The target is a PaaI family thioesterase from a Dehalococcoidia bacterium.

Target sequence: MIKRVKMNTAWQQELIELFRGAPIAGFFGMTLSYDKQGHAHFILPYNPNLDHAGKGIHGGAIATLLDNAGWFAVAAQKEGVLVVTSEFKVHLLYPVKESELHAEGWVVKSGKRISVAEMRVSASDGELVAIGTGTYVTMEGVSMWEIGSNAP

Starting minibinder: LAEELQALIKRLAAEGKSAEEIAAAIREEIEKSGRTDFSDKEIFAVKFEFMKFISQTGDAADVNEVFEEFVQ

Backbone model:
Amino acid sequence: MIKRVKMNTAWQQELIELFRGAPIAGFFGMTLSYDKQGHAHFILPYNPNLDHAGKGIHGGAIATLLDNAGWFAVAAQKEGVLVVTSEFKVHLLYPVKESELHAEGWVVKSGKRISVAEMRVSASDGELVAIGTGTYVTMEGVSMWEIGSNAP
Amino acid sequence: LAEELQALIKRLAAEGKSAEEIAAAIREEIEKSGRTDFSDKEIFAVKFEFMKFISQTGDAADVNEVFEEFVQ
Repeated sequence: MIKRVKMNTAWQQELIELFRGAPIAGFFGMTLSYDKQGHAHFILPYNPNLDHAGKGIHGGAIATLLDNAGWFAVAAQKEGVLVVTSEFKVHLLYPVKESELHAEGWVVKSGKRISVAEMRVSASDGELVAIGTGTYVTMEGVSMWEIGSNAP
Repeated sequence: LAEELQALIKRLAAEGKSAEEIAAAIREEIEKSGRTDFSDKEIFAVKFEFMKFISQTGDAADVNEVFEEFVQ
């Protein structure tokens, strides 16, 4: 599905730099980029520290990729304003071991206060690992950096 | 075909090609194949490889448009 949105490439670059400096980006080893449709993309190289006891990639790590993908897709349309995750749903569809992961997120509805995104995680061979939907809230009058506890 | 397109992306990236040049090469190979339908798995595999290139270089492209005429 292709969606056309007004692109704010300067703001997207700020979000990329914000994420590059986030502790979770370094801990996971993942990177953020945007495509020309405004979808957010994360690439996660295989990181064995994210395995569960059975040596598959932990579902929580996959859930983090889903939330990041949705959050950054929404945030790209909300320049300078704090966005927080209200909720997101995770469907883990295919167990995965020792694989790079790709997450993609896109906005389904961009509201003034409430936005909805859809997200997907796939493995390097294209296998569909997970899907999700998320609800994101714009905190009007609050700077993105003013409350640090909810920034990804 | 997906594996061949992944290899093409890797080769063109190593040659220093732009995202637009790589996208054009992908479209050309799809056209030459004569295929008009791709599975989701095939699409995701090629998109994955293209997004790795974009992530490494910062050279944005119309990733989804590459396959839009051939998606079922």

All structures and binding outcomes here are computed predictions, not measurements.

## Step 1

Q: Before I order A45L+F48L, is it predicted to hurt binding?

A: Yes, badly. In the starting binder's third helix, A45 touches target D125, while F48 rests against target I43, E100, L101, H102, A123 and S124. The variant has no reliable pose. Losing the broad ring may be responsible, though crowding at position 45 could contribute.

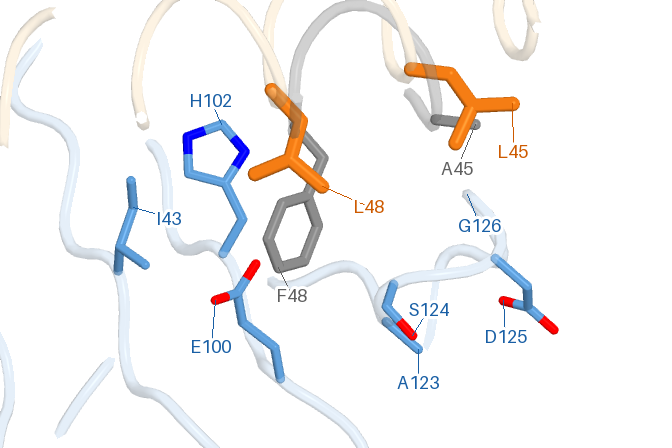
A45L+F48L near target I43, H102 and D125, with old side chains gray, new ones orange and target residues blue. Throughout, dashed lines are the polar contacts of just the one model drawn; some don't hold up in repeat predictions, and the text doesn't count them.

## Step 2

Q: Is K52Q+E68S a predicted gain in affinity?

A: No, modelled affinity falls. Binder K52 lies against target I43 and forms a salt bridge with E100, whereas binder E68 has no steady contact. The variant cannot be placed confidently. Neutral glutamine cannot keep the charge pair, a plausible but unisolated cause.

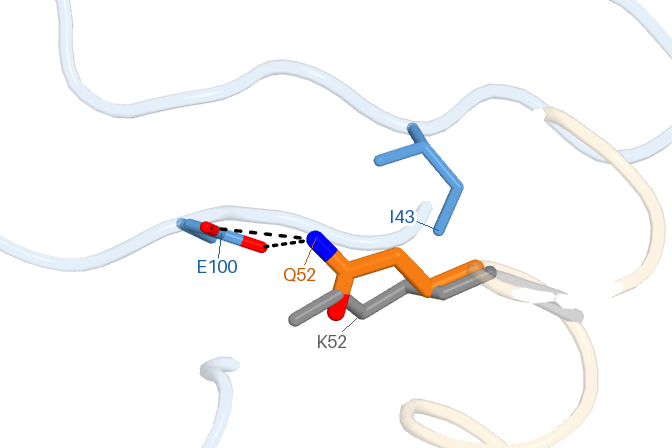
K52Q beside target I43 and E100.

## Step 3

Q: Is the D62A variant expected to bind worse?

A: No, about equally. In the binder's fourth helix, D62 touches target K36 and hydrogen-bonds to Q37; alanine only grazes K36. Binder E20 also loses its salt bridge to K36, but new contacts from binder S55 and N64 may compensate. The starting design remains the current lead.

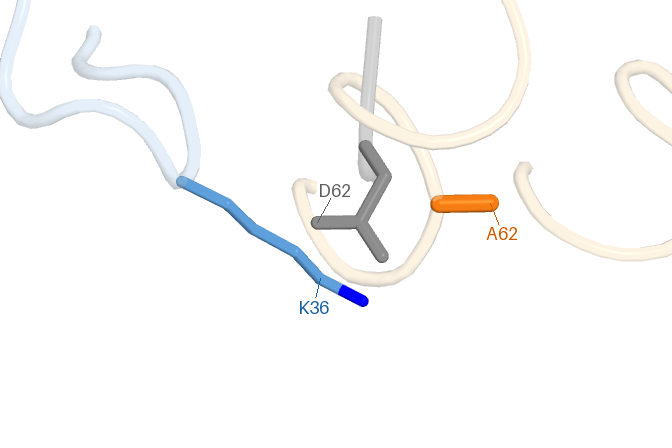
D62A near target K36, with the old binder overlaid on the new pose.

## Step 4

Q: Where do predictions put E65K+E68D: stronger binder, weaker binder or no change?

A: Essentially no change. Neither fourth-helix position holds a steady contact before or after, which may explain why even a charge reversal is tolerated. Binder N64 picks up target Q37, but the mutations are not kept.

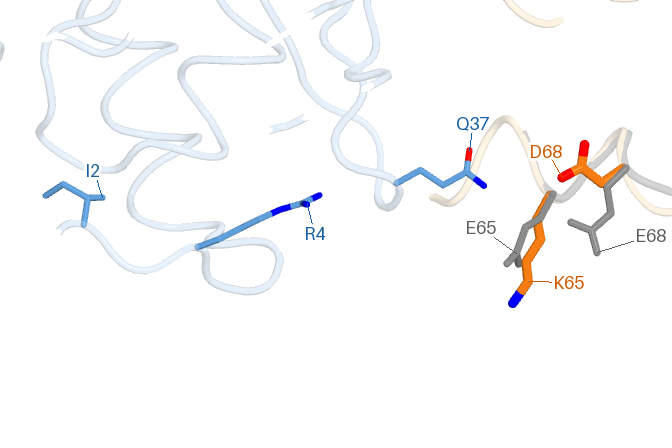
E65K+E68D with target I2, R4 and Q37.

## Step 5

Q: Would F48L+N64Y hurt modelled binding?

A: Yes, severely, and no dependable pose emerges. Binder N64 only brushes the target around D35 and Q37, while F48 is extensively packed. Both F48L variants fare badly, suggesting that leucine cannot replace the ring, although neither tests it alone.

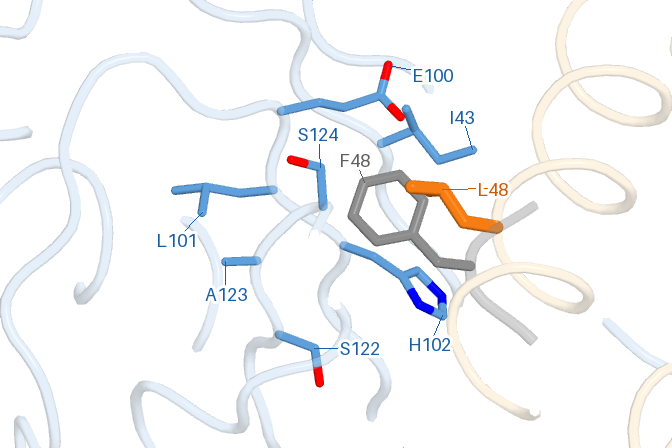
F48L among target I43, E100, H102 and S124.

## Step 6

Q: Does K41Y raise computed affinity?

A: No, it lowers it. Binder K41 lies along the target's D125, G126 and E127, forming salt bridges with both acids. With tyrosine, the placement becomes uncertain. This acidic loop probably favors a positive partner.

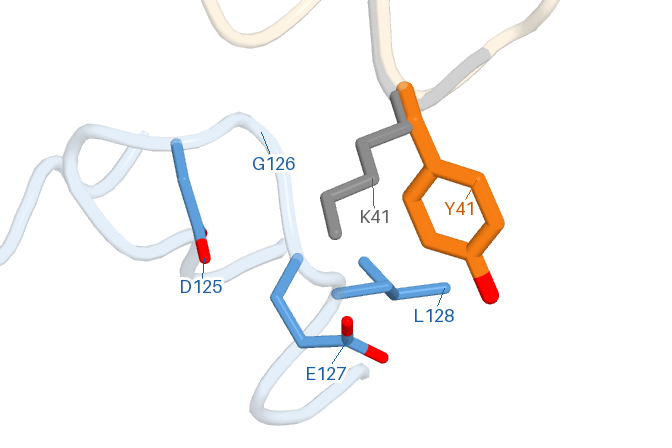
K41Y beside target D125, G126 and E127.

## Step 7

Q: Is K41I+F48W predicted to bind worse?

A: Yes, much worse, with no trustworthy pose. Isoleucine removes the charge that binder K41 offers the acidic loop, and tryptophan may be too bulky for the site between target I43 and S124. Their effects cannot be separated.

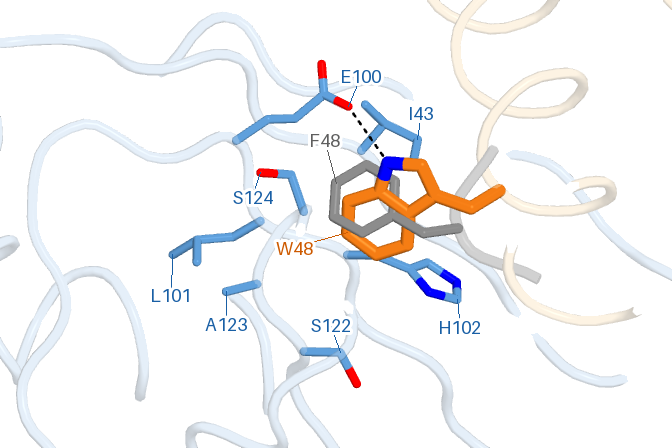
F48W among target I43, H102 and S124.

## Step 8

Q: Is F44R modelled as stronger, weaker or unchanged?

A: Stronger. Binder F44 sits against target R120, S122 and G126. Arginine keeps the latter two contacts, reaches L128 and hydrogen-bonds to the G126 backbone. Its long side chain and polar tip seem to suit this partly polar surface. F44R becomes the current lead.

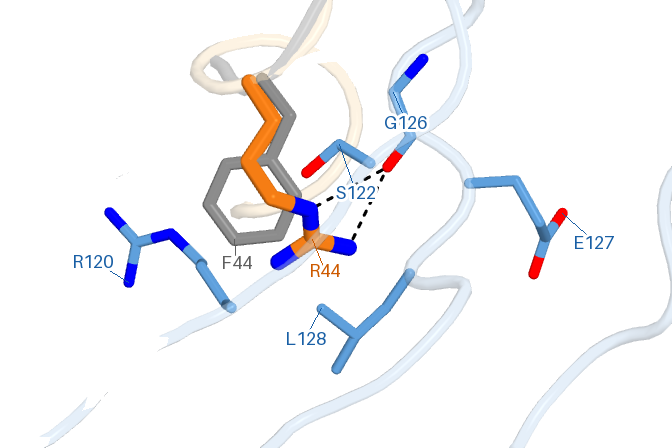
F44R near target S122, G126 and L128.

## Step 9

Q: Before ordering A23K+F48Y, should I expect binding to suffer?

A: No, the predicted effect is about neutral. Binder Y48 adds a hydrogen bond to target E100 and touches I43, but gives up L101, S122 and A123. Binder position 23, previously without steady contact, now puts a positive charge near target K36. Gains and losses may cancel, and neither mutation is kept.

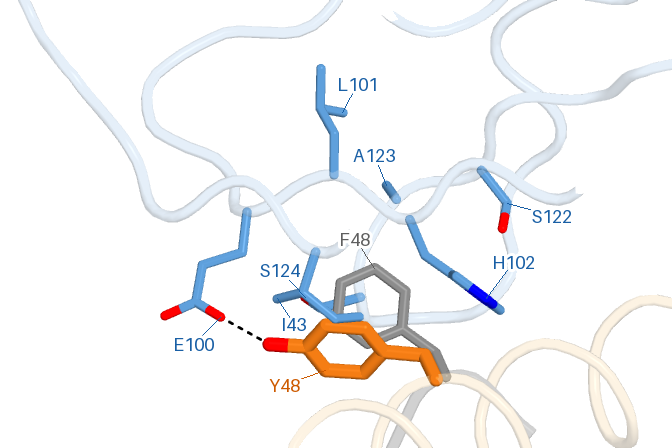
F48Y near target I43, E100 and H102.

## Step 10

Q: Is R44K a computed affinity gain?

A: No, predicted affinity drops sharply, and the pose is unreliable. Lysine preserves the charge, so binder R44 probably contributes through its reach and flat guanidinium group, which hydrogen-bonds to the target's G126 backbone.

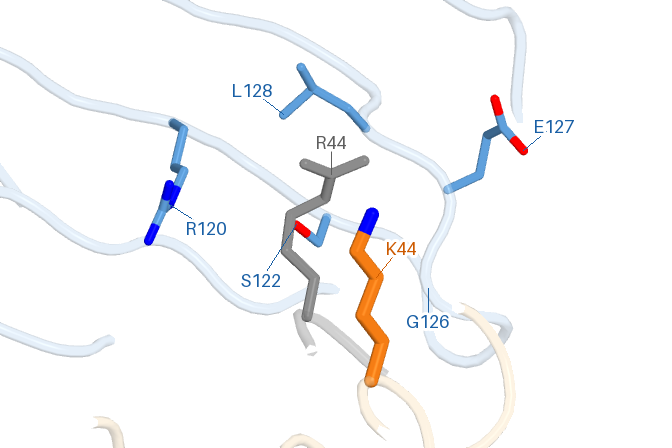
R44K near target S122, G126 and L128.

## Step 11

Q: Will F48Y+F50I+M51F bind worse in the model?

A: No, far better. Binder Y48 again hydrogen-bonds to target E100. Binder M51 touches target H41 and H102, whereas F51 spreads across D35, H41 and I43. Position 50 has no steady contact either way. Binder E65 gains target K36, while binder K47 loses its salt bridge to E104.

The new ring at 51 is a plausible contributor, given the neutral result with Y48 in step 9, but no mutation is isolated. All three enter the current lead.

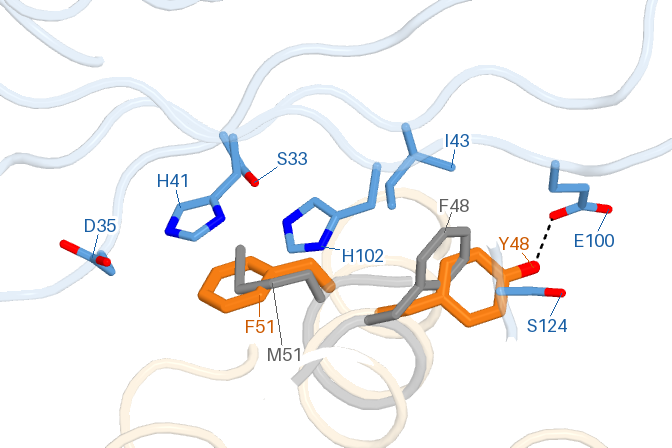
F48Y and M51F against target D35, H41, I43 and E100.

## Step 12

Q: Which predicted bin fits E65A+E68K: stronger, weaker or unchanged?

A: Much weaker, without a credible pose. Binder E65 now touches target K36, and E68 skims Q37. Removing both acids and adding lysine may make this helix less welcoming to K36. Unlike in step 4, position 65 has a contact to lose.

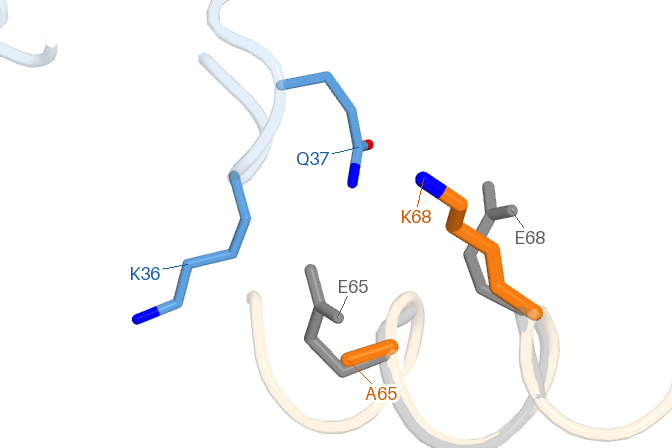
E65A+E68K near target K36 and Q37, with the variant overlaid on the earlier pose.

## Step 13

Q: If I order E49S+F53Y, is binding predicted to suffer?

A: No, modelled binding improves. Neither third-helix position contacts the target steadily, before or after. Elsewhere, binder K52 regains target I43, binder S55 loses it, and binder R44 settles against target R120 despite their like charges. These contacts do not clearly explain the gain. Both mutations join the current lead.

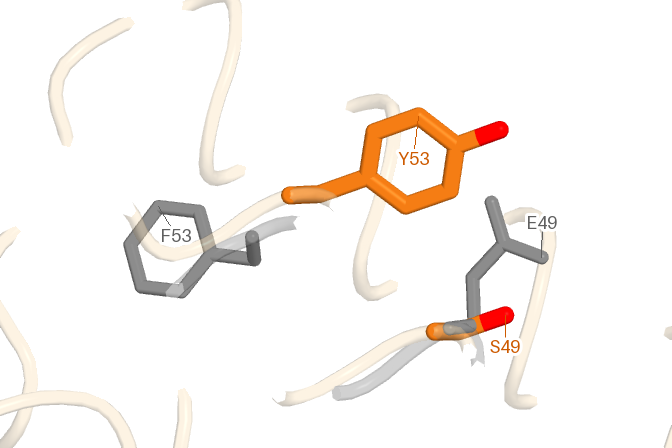
E49S+F53Y, with no target residue close enough to draw.

## Step 14

Q: Does A61Q improve predicted affinity?

A: No, it reduces it. Binder A61, in the fourth helix, nestles against target D35 and K36. Glutamine keeps both and adds a hydrogen bond to the Y34 backbone, but binder T57 loses target S33. The longer side chain may disturb the helix's seating.

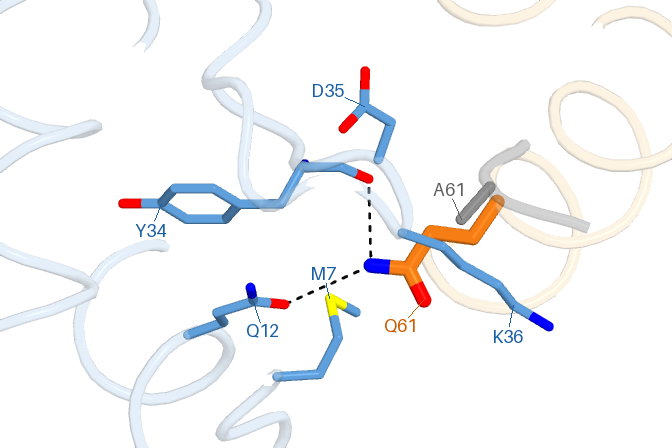
A61Q beside target Y34, D35 and K36.

## Step 15

Q: Is F51K expected to bind worse?

A: Yes, far worse, and its placement is uncertain. Binder F51 covers target D35, H41 and I43. Although lysine could pair with D35, the patch apparently prefers a nonpolar cover such as phenylalanine or the original methionine.

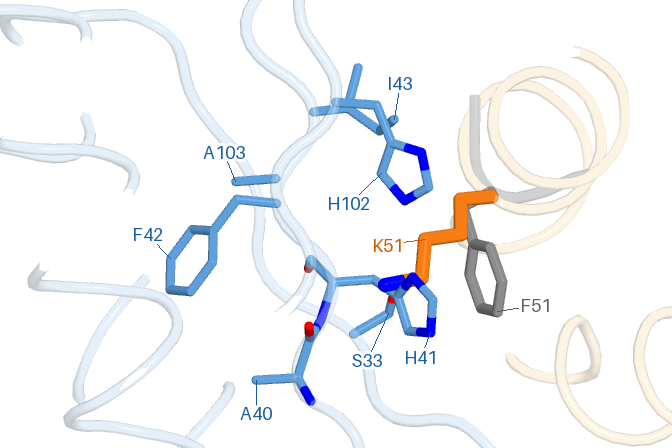
F51K near target H41 and I43, with the variant overlaid on the earlier pose.

## Step 16

Q: Does R44K+A61K come out stronger, weaker or unchanged in the prediction?

A: Much weaker. Binder K44 still touches target R120 and G126, but loses S122, L128 and the backbone hydrogen bond. Binder K61 adds target Y34 and a hydrogen bond to Q12, while binder T57 again loses target S33. Both mutations may cost something, judging from steps 10 and 14.

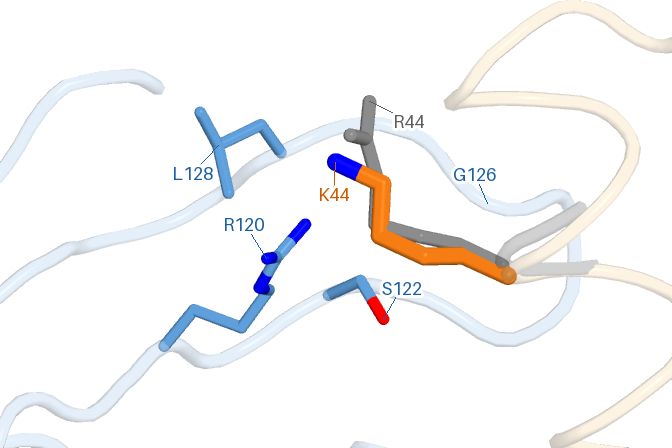
R44K near target R120, S122, G126 and L128.

## What the target wants

The best design comes from step 13 and carries F44R+F48Y+E49S+F50I+M51F+F53Y. It has a confidently modelled interface and is predicted to bind far better than the start.

Final sequence: LAEELQALIKRLAAEGKSAEEIAAAIREEIEKSGRTDFSDKEIRAVKYSIFKYISQTGDAADVNEVFEEFVQ

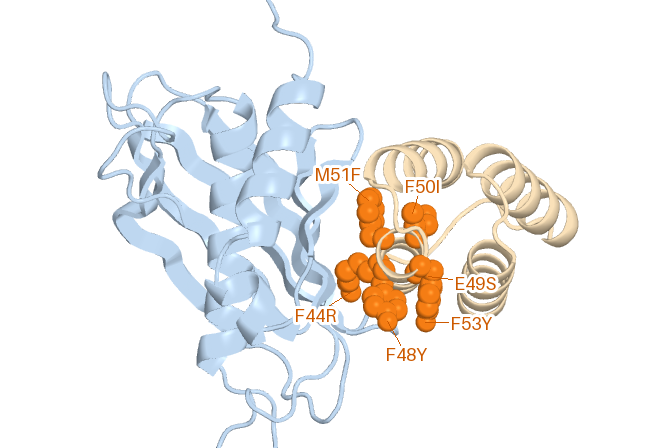
The final complex, with the target pale blue, the binder pale orange and changed side chains as orange spheres.

On the binder's third helix, the predictions favor lysine at 41 beside the target's acidic loop, and arginine at 44 to reach the target's G126 backbone. They favor phenylalanine or tyrosine at 48 against target H102, and a nonpolar side chain at 51 over target H41 and I43, with phenylalanine in the best design. Binder K52 supplies a positive partner for target E100.

On the fourth helix, they favor a small alanine at 61, which lets binder T57 stay against target S33. Binder D62 and E65 end up pairing with target K36, although both were replaceable in the starting design.

The predictions argue against tyrosine at 41, lysine at 44 or 51, and long side chains at 61, even ones that add hydrogen bonds. Leucine or tryptophan at 48, glutamine at 52 and loss of the acids at 65 and 68 in the improved binder also look unfavorable, though each appears only in combinations.